The target is an HTH luxR-type domain-containing protein from Streptomyces, possibly just one domain of it, and the binder is an antibody Fv.

Target sequence: MPCPYQESDDGPLEGPVDLSRLTARERQVLLLLGGGPSNGELSRRLRISERTVKAHISRILIKTGQSTRLQAAMVSALHHDQLCPSPDCRWSLAAGSPPHDPGAGEVSAA

Starting design: VH: EVQLQESGPSLVKPSQTLSLTCSVTGDSVTSYAWNWIRKFPGNKLEYMGYIYSNGNTGYNPSLESRISITRDTSKNQYYLQLNSVTTEDTATYFCARGELFEYFDYWGQGTTLTVSS VL: QAVVTQESALTTSPGETVTLTCRSSTGAVIDDGGANWVQEKPDHLFTGLIGGYNNRIPGVPARFSGSLIGDKAALTITGAQTEDEAIYFCALVYGLTWVFGGGTKLTVL

Structure prediction before any mutation:
Amino acid sequence: MPCPYQESDDGPLEGPVDLSRLTARERQVLLLLGGGPSNGELSRRLRISERTVKAHISRILIKTGQSTRLQAAMVSALHHDQLCPSPDCRWSLAAGSPPHDPGAGEVSAA
Amino acid sequence: EVQLQESGPSLVKPSQTLSLTCSVTGDSVTSYAWNWIRKFPGNKLEYMGYIYSNGNTGYNPSLESRISITRDTSKNQYYLQLNSVTTEDTATYFCARGELFEYFDYWGQGTTLTVSS
Amino acid sequence: QAVVTQESALTTSPGETVTLTCRSSTGAVIDDGGANWVQEKPDHLFTGLIGGYNNRIPGVPARFSGSLIGDKAALTITGAQTEDEAIYFCALVYGLTWVFGGGTKLTVL
């Protein structure tokens, strides 16, 4: 069976992904989504309500242009090197993708 | 420098559709988030909605049935459409740039709309 | 529906430090959903001051700072000046939208 994404520029995703415009909390949530956690697991780990978790996931989908939580988890896995804060993370070295062009006028910082 | 300017009618009759234009110079409407905000008599502000750099839109739930935000990238403009207006839609309307769910930095001068028979 | 509460009015003098606050009816501001502060001067002149609760927007004078005090967002003007007389609005992120406070009229005498 030939690769179904052979001629796609974005693989299985819905277009190019720019992570530079996520807030610090959105980046944290996206990083953790890669492990496939439930909303309850995210709520406990981040010490925020499940309603707030759902809001962050919705904002991530809007900003990354993806339609589903599963696609967000795939974004997390494929771009782990841009999300993980650890400088010697084993999984970041394997990913190797450079960050894309950041937006002008970066105002938020944590 | 980034500048935003609102334009459109100053008077609209009840039940009609309001259409406003924001003209942007110094930046592209395909960057950042582009917002509509209105200020009622009595100094209350209401967030109306956005169009994001990737084309996604989102609206204040109180307006969701009546509002549409669109853009024309070749003219570097974005638009507000508000259907079925009433006198309660009388306000000054502003366009504003910002990072989505984070801040607003540049604002237009505002355009005042009166809804009256 | 969230309600965002601000002081209706505050009075200060040139050189004094004044703090404006912004509180959500639905809970703490600390979830980094964003607290935005904007200044309105006469003739609808809006200028963004603070985003992300503590990030000063470029070009904003250093006397303006944002912070969290308990469960409230705060805007502090250190060494107020007469040109700081204005209405200050905060906006908090709620879900996929913003909710604005009623604004604080700051008088500098």
């Amino acid at each position: 069976m030939p690769c179904p994404y052979q001629e796609s520029d974005d693989g299985p995703l819905e277009g190019p992904v720019d992570l530079s415009r996520l807030t610090a909390r959105e980046r944290q949530v996206l990083l953790l989504l890669g492990g496939g956690p439930s909303n309850g697991e995210l709520s406990r780990r981040l010490r925020i309500s499940e309603r707030t978790v759902k809001a962050h996931i919705s904002r991530i989908l809007i900003k990354t242009g993806q339609s589903t939580r599963l696609q967000a988890a795939m974004v997390s896995a494929l771009h782990h090197d841009q999300l993980c804060p650890s400088p010697d993370c084993r999984w970041s070295l394997a990913a190797g993708s450079p960050p894309h062009d950041p937006g002008a006028g970066e105002v938020s910082a944590a | 420098e980034v500048q935003l300017q609102e334009s459109g009618p100053s008077l609209v009759k009840p039940s009609q559709t309001l259409s406003l234009t924001c003209s942007v110079t110094g930046d592209s409407v395909t960057s950042y988030a582009w917002n509509w905000i209105r200020k009622f008599p009595g100094n209350k502000l209401e967030y109306m909605g956005y169009i994001y750099s990737n084309g996604n839109t989102g609206y204040n739930p109180s307006l969701e049935s009546r509002i549409s935000i669109t853009r024309d990238t070749s003219k570097n403009q974005y638009y507000l459409q508000l259907n079925s207006v009433t006198t309660e839609d009388t306000a000054t309307y502003f366009c504003a740039r910002g990072e989505l769910f984070e801040y607003f930095d540049y604002w237009g001068q505002g355009t005042t709309l009166t809804v009256s028979s | 529906q969230a309600v965002v509460t601000q002081e209706s009015a505050l009075t200060t003098s040139p050189g004094e430090t004044v703090t404006l606050t912004c509180r959500s009816s639905t809970g703490a501001v600390i979830d980094d959903g964003g607290a935005n502060w904007v200044q309105e001067k006469p003739d609808h002149l809006f200028t963004g001051l603070i985003g992300g609760y503590n990030n000063r927007i470029p070009g904003v004078p250093a006397r303006f700072s944002g912070s969290l005090i308990g469960d409230k967002a705060a805007l502090t003007i250190t060494g107020a000046q007469t040109e700081d007389e204005a209405i200050y609005f905060c906006a908090l992120v709620y879900g996929l939208t913003w909710v604005f406070g009623g604004g604080t009229k700051l008088t500098v005498l």

Heavy- and light-chain residues carry the prefixes H: and L:, and unprefixed residues belong to the target. Numbering is sequential along each chain. All structures here are predicted, and every binding outcome is computed from them rather than measured.

The starting design sits on the helical stretch from Ser58 to Lys63. In CDR-H3, H:Phe101 lies against Arg59 and Ile62, H:Leu100 meets Lys63 through packing and a backbone hydrogen bond, and H:Glu99 and H:Glu102 reach Arg21 and Thr23. In CDR-H2, H:Tyr52 rests on Lys63, while H:Asn54 and H:Asn56 hydrogen-bond to the Ile62 backbone. CDR-L3 gathers around Arg59, and L:Asp32 of CDR-L1 touches Arg25.

## Variant 1

L:Asn55Val/L:Val93Glu is predicted to leave binding about where it was. L:Val93 packs against Arg59, and the glutamate turns that into a salt bridge. However, L:Gly95 loses its backbone hydrogen bond to the same arginine, H:Glu99 leaves Arg21, and H:Glu102 comes close to the like-charged Glu26, so gains and losses may cancel. L:55, in CDR-L2, has no steady contact either way. The starting design stays.

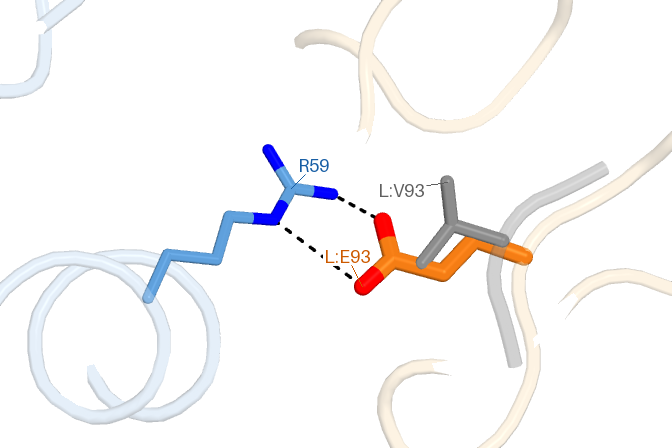
L:Val93Glu beside Arg59, with the old binder laid onto the new pose, the old side chain gray, the new one orange and target residues blue. The close-ups each come from a single predicted structure, whose polar contacts are dashed; only those that persist from model to model count as bonds in the text.

## Variant 2

After H:Leu100Trp/H:Tyr103Met, predicted affinity is far lower. The leucine normally sits against Lys63, while H:Tyr103 has no steady contact. The variant cannot be placed reliably on the target. Tryptophan may be too bulky here, but the two effects cannot be separated, and both substitutions are dropped.

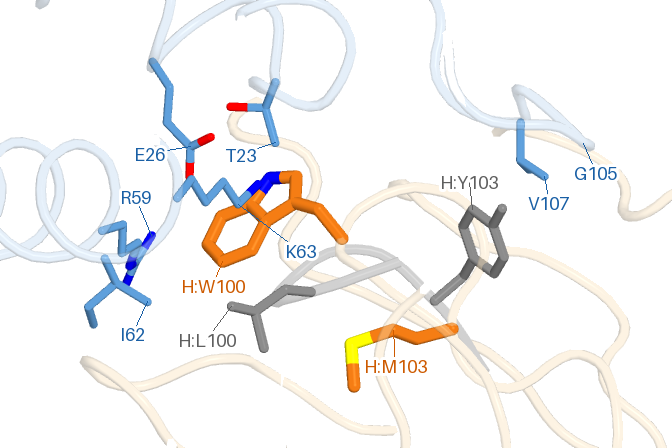
H:Leu100Trp/H:Tyr103Met laid onto the earlier design's pose, with Thr23, Glu26, Arg59, Ile62 and Lys63 among the residues drawn.

## Variant 3

The L:Asp31Glu variant, built from the starting design, is predicted to bind neither more strongly nor more weakly. This CDR-L1 aspartate only grazes Arg25, and the longer glutamate finds no steady partner, so there seems little at stake. It is not kept.

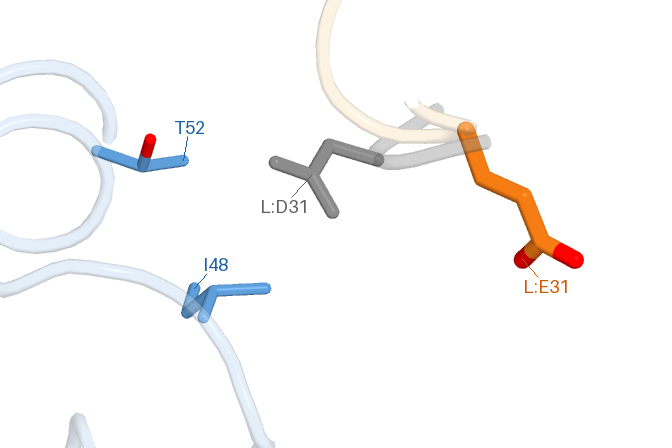
L:Asp31Glu, shown with Ile48 and Thr52.

## Variant 4

H:Glu102Asp improves predicted binding. Both acids pack against Thr23, in a target loop, so the local contact does not explain the gain. Elsewhere, L:Asp32 gains a hydrogen bond to Thr52 and a backbone hydrogen bond to Arg59, while H:Asn56 loses its bond to Ile62. The shorter side chain may let the Fv settle differently. This becomes the best design so far.

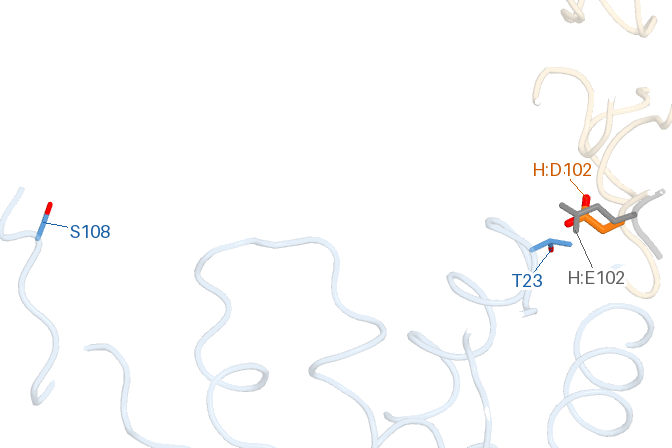
H:Glu102Asp, shown with Thr23 and Ser108.

## Variant 5

After H:Leu100Arg, predicted affinity drops sharply. The leucine's packing and backbone bond at Lys63 give way to a model with no dependable pose. A long cation beside a lysine is plausibly disfavored by both size and charge. The leucine stays.

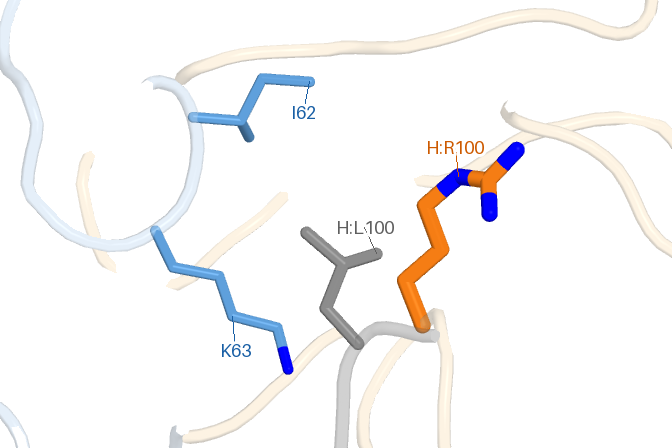
H:Leu100Arg laid onto the earlier design's pose, beside Ile62 and Lys63.

## Variant 6

Built from the best design so far, H:Ser53Tyr/L:Asn54Ser is predicted to be the stronger binder. H:Ser53 makes no steady contact, whereas the tyrosine reaches out from CDR-H2 to lie against Arg21 and hydrogen-bond to the Lys63 backbone. A ring suits arginine's flat guanidinium group. H:Tyr52 adds packing on Ile62, and L:Asp32 forms a salt bridge with Arg59, although H:Asn54 loses its Ile62 bond and H:Leu100 its Lys63 packing.

L:54 stays out of steady contact, making the tyrosine the likelier contributor, though it is not tested alone. Both substitutions are carried forward.

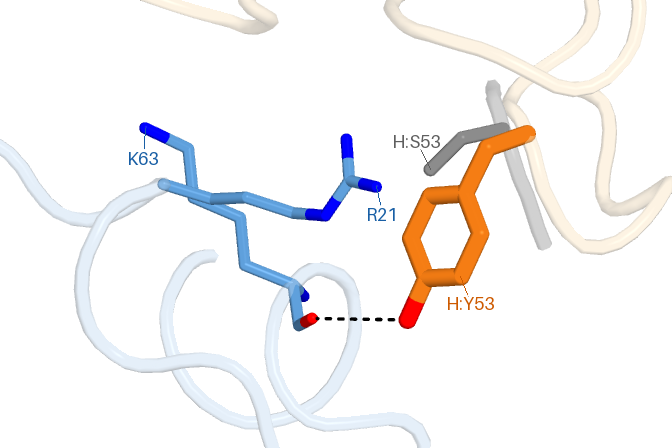
H:Ser53Tyr, shown with Arg21 and Lys63.

## Variant 7

H:Phe101Asn/L:Tyr94Thr severely impairs predicted binding. The phenylalanine spans Arg59, Ile62 and Lys63, but asparagine holds only Arg59, albeit with a hydrogen bond. L:94, in CDR-L3, loses its faint contact with that arginine. H:Tyr50 gains a bond to Arg59, yet the L:Asp32 salt bridge, the L:Gly95 backbone bond and the packing of L:Leu96 on Ile62 all go. New polar contacts seem a poor trade for a broad nonpolar surface, and the pair is discarded.

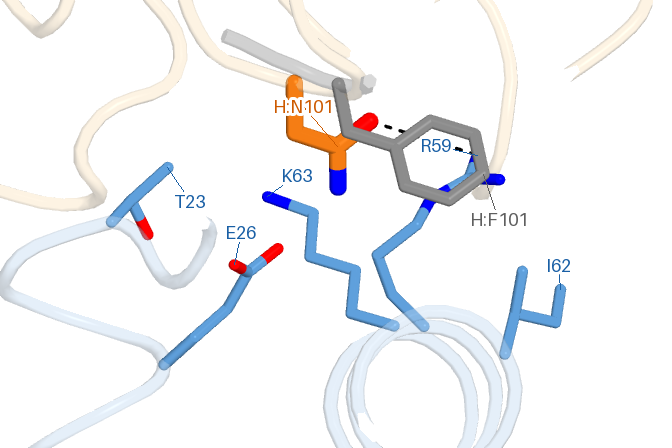
H:Phe101Asn, shown with Thr23, Glu26, Arg59, Ile62 and Lys63.

## Variant 8

After H:Tyr32Lys/H:Thr57Ile, predicted affinity is higher. H:32, in CDR-H1, only brushes Arg21 before and after, and H:57, in CDR-H2, has no steady contact, so neither explains the result directly. Around them, H:Asn54 regains its bond to Ile62, H:Asn56 packs on that residue, and L:Asp32 adds a salt bridge with Arg51, while H:Phe101 slips off Lys63. The effect may come through loop positioning. Both substitutions join the best design so far.

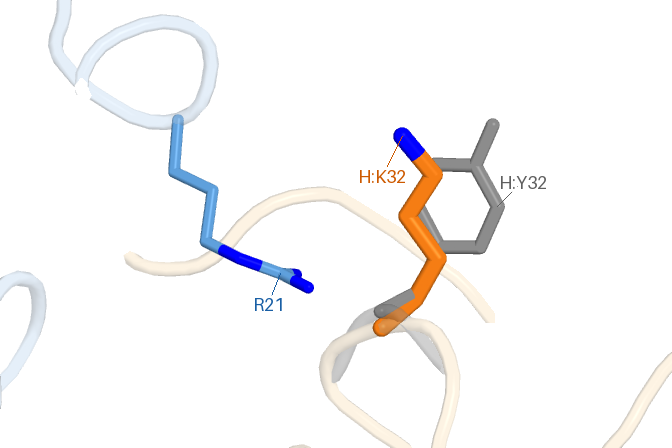
H:Tyr32Lys, shown with Arg21.

## Variant 9

The H:Phe101Leu/L:Asp32Gly variant is predicted to bind more weakly than the best design so far. Leucine keeps the Arg59 packing but misses Ile62. Glycine gives up the salt bridges to Arg51 and Arg59 and the backbone bond to Arg59, merely skimming Thr52 and His56. H:Leu100 picks up Ile62 and Lys63, apparently without compensating. Either substitution could be responsible, and neither is kept.

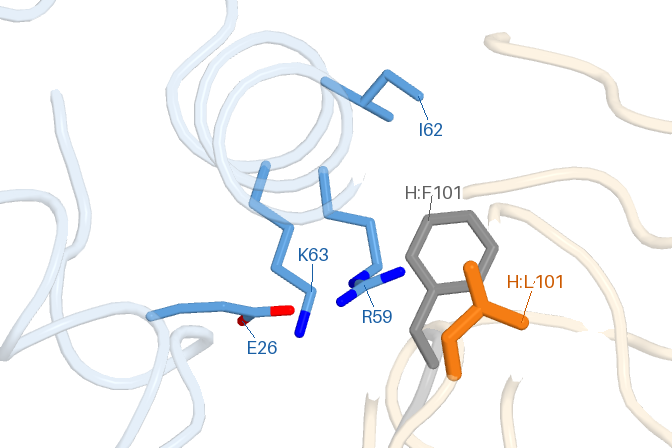
H:Phe101Leu, shown with Glu26, Arg59, Ile62 and Lys63.

## Variant 10

H:Lys32Glu/H:Tyr50Val greatly impairs predicted binding. The original residues make only glancing contacts, with Arg21 and Ile62 respectively, yet the variant has no trustworthy pose. Those contacts do not explain so large a loss, though H:Tyr50 may help support the binding loops. The pair is set aside.

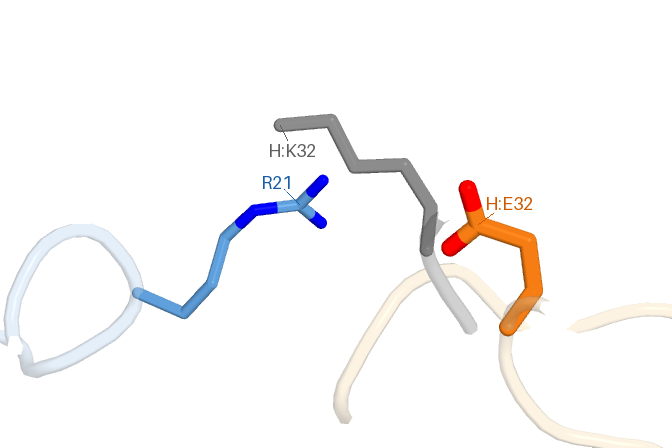
H:Lys32Glu, shown with Arg21.

## Variant 11

After H:Leu100Tyr/H:Phe101Tyr, predicted affinity is much lower. These neighbors supply the backbone bond to Lys63 and the packing across Arg59 and Ile62, and with two tyrosines the model finds no convincing placement. As with tryptophan and arginine, H:100 receives something larger than leucine, which suggests limited room, although the new hydroxyl at H:101 could also hurt. Neither is kept.

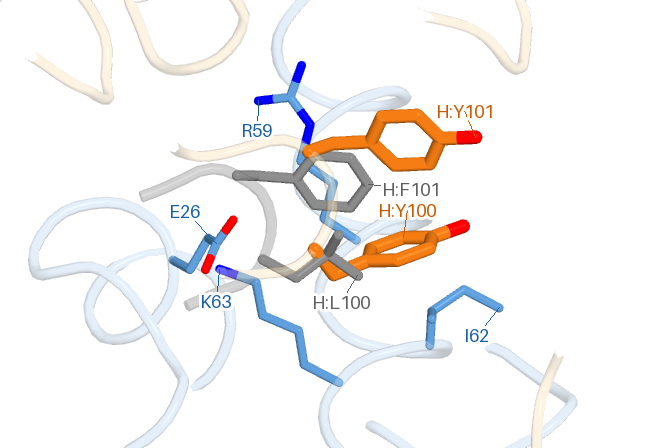
H:Leu100Tyr/H:Phe101Tyr, shown with Glu26, Arg59, Ile62 and Lys63.

## Variant 12

L:Asp31Glu, now built on the best design so far, is predicted to bind about equally well. The aspartate lightly touches Arg47, Ile48 and Thr52. Glutamate packs against the latter two and hydrogen-bonds to the Ser49 backbone, but these peripheral contacts seem to add little. The aspartate stays.

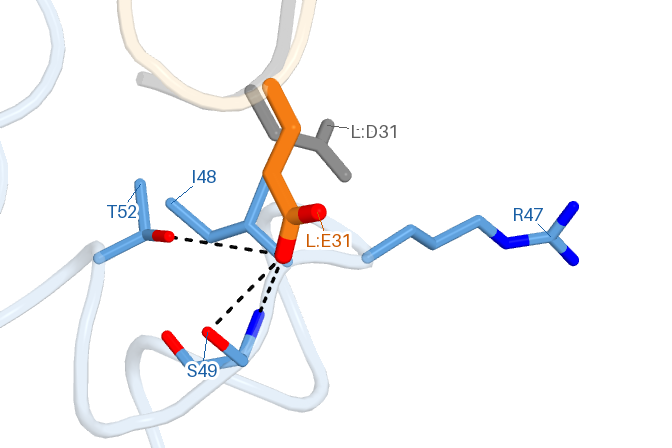
L:Asp31Glu, shown with Arg47, Ile48, Ser49 and Thr52.

## Variant 13

H:Tyr53Ser/L:Tyr53Thr impairs predicted binding. The serine hydrogen-bonds to Arg21 but gives up the ring's packing and the bond to the Lys63 backbone, and H:Tyr52 comes off Ile62. L:53, in CDR-L2, has no steady contact in either form. Together with variant 6, this points to the value of H:Tyr53, though again it is not isolated. Both tyrosines stay.

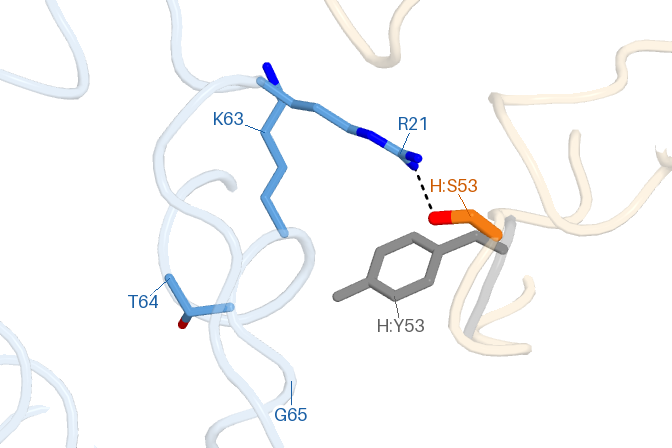
H:Tyr53Ser, shown with Arg21, Lys63, Thr64 and Gly65.

## Variant 14

After L:Asp31Val/L:Asp32Ile, predicted affinity is lower. L:31 remains marginal, near Ile48 and Thr52. At L:32, both salt bridges and the backbone bond disappear, leaving isoleucine just brushing Arg59. A hydrocarbon cannot pair with two arginines, so this is probably the costlier change. The pair is dropped.

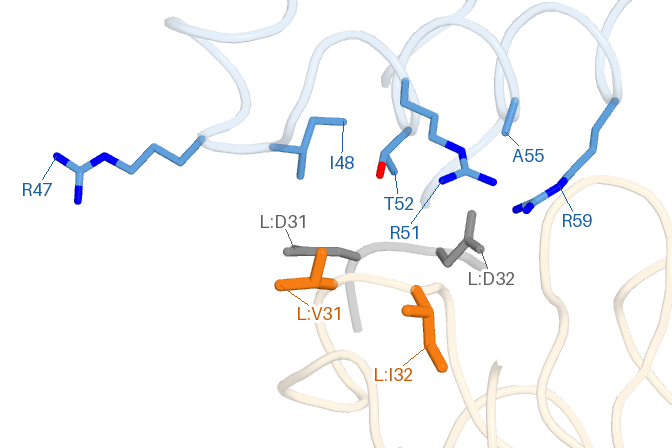
L:Asp31Val/L:Asp32Ile, shown with Arg47, Ile48, Arg51, Thr52, Ala55 and Arg59.

## Variant 15

Built from the best design so far, H:Tyr52Arg is predicted to be a far weaker binder. Arginine hydrogen-bonds to the Ile62 backbone but loses the ring's packing on Ile62 and Lys63. The rest of CDR-H2 also loosens, with H:Tyr53 and H:Asn54 losing their bonds to the target backbone and H:Asn56 its packing. The ring probably seats the whole loop, and positive charge near Lys63 may add to the cost. The tyrosine stays.

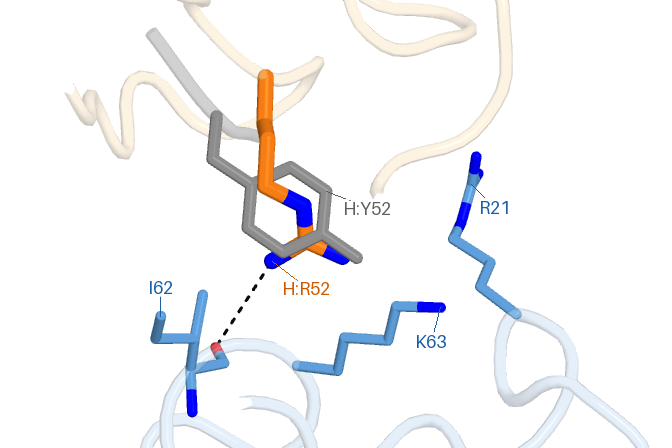
H:Tyr52Arg, shown with Arg21, Ile62 and Lys63.

## Variant 16

L:Asp32Arg/L:Leu96Ile impairs predicted binding. The arginine loses the aspartate's links to Arg51 and Arg59 and only skims Thr52 and His56. In CDR-L3, isoleucine keeps Ile62 but loses Ser58, and H:Tyr53 and H:Asn56 also lose contacts. Glycine, isoleucine and arginine at L:32 all accompany a decline, so the missing carboxylate is the likely common cause, though each comes with a second substitution. Neither change is kept.

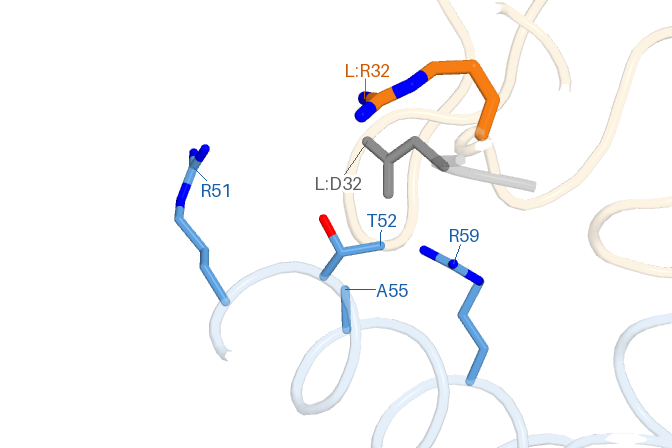
L:Asp32Arg, shown with Arg51, Thr52, Ala55 and Arg59.

## Variant 17

After H:Tyr52Phe, predicted affinity is lower. The ring keeps Lys63 but exchanges Ile62 for Arg21. H:Tyr53 loses its bond to the Lys63 backbone, and L:Asp32 its bridge to Arg51. Only a hydroxyl is removed, and it has no evident hydrogen bond to the target, so it may instead help orient the ring. The substitution is not kept.

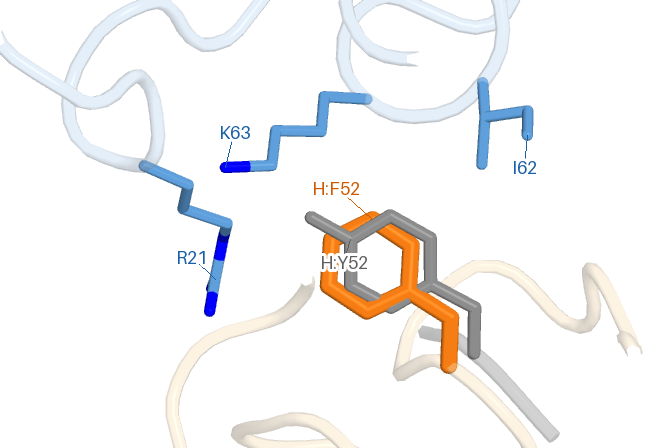
H:Tyr52Phe, shown with Arg21, Ile62 and Lys63.

## The final design

The best design overall is variant 8, carrying H:Tyr32Lys/H:Ser53Tyr/H:Thr57Ile/H:Glu102Asp/L:Asn54Ser. It is predicted to bind far better than the starting design, and its interface is modelled with confidence.

Final design: VH: EVQLQESGPSLVKPSQTLSLTCSVTGDSVTSKAWNWIRKFPGNKLEYMGYIYYNGNIGYNPSLESRISITRDTSKNQYYLQLNSVTTEDTATYFCARGELFDYFDYWGQGTTLTVSS VL: QAVVTQESALTTSPGETVTLTCRSSTGAVIDDGGANWVQEKPDHLFTGLIGGYSNRIPGVPARFSGSLIGDKAALTITGAQTEDEAIYFCALVYGLTWVFGGGTKLTVL

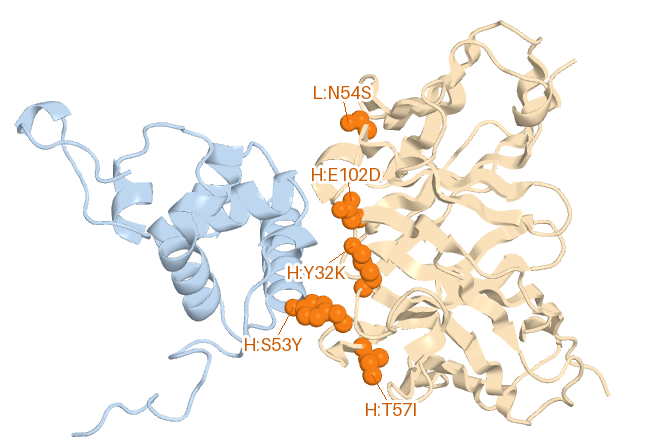
The whole final complex, with the target pale blue, the binder pale orange and side chains that differ from the start as orange spheres.

## What this target wants

The predictions favor a binder that covers Ile62 and the neighboring side chains of Arg59 and Lys63, with acids meeting the arginines on either side. At the center, they favor phenylalanine at H:101, leucine at H:100 and tyrosine specifically at H:52, with L:Leu96 against Ser58 and Ile62. Tyrosine at H:53 extends that surface to Arg21, which also pairs with H:Glu99 and bonds to the H:Ser31 backbone.

Aspartate is favored at L:32, bridging Arg51 and Arg59, and over glutamate at H:102. Hydrogen bonds from H:Tyr53 and H:Asn54 to the target backbone, and from the backbones of H:Leu100 and L:Gly95 to the target, complete the interface.

The predictions argue against larger residues at H:100, arginine at H:52 or H:100, removing the L:32 carboxylate, and trading central ring packing for a lone hydrogen bond. An added contact, such as glutamate makes at L:31 or L:93, need not improve predicted binding, so each substitution is best judged by what happens across the whole interface.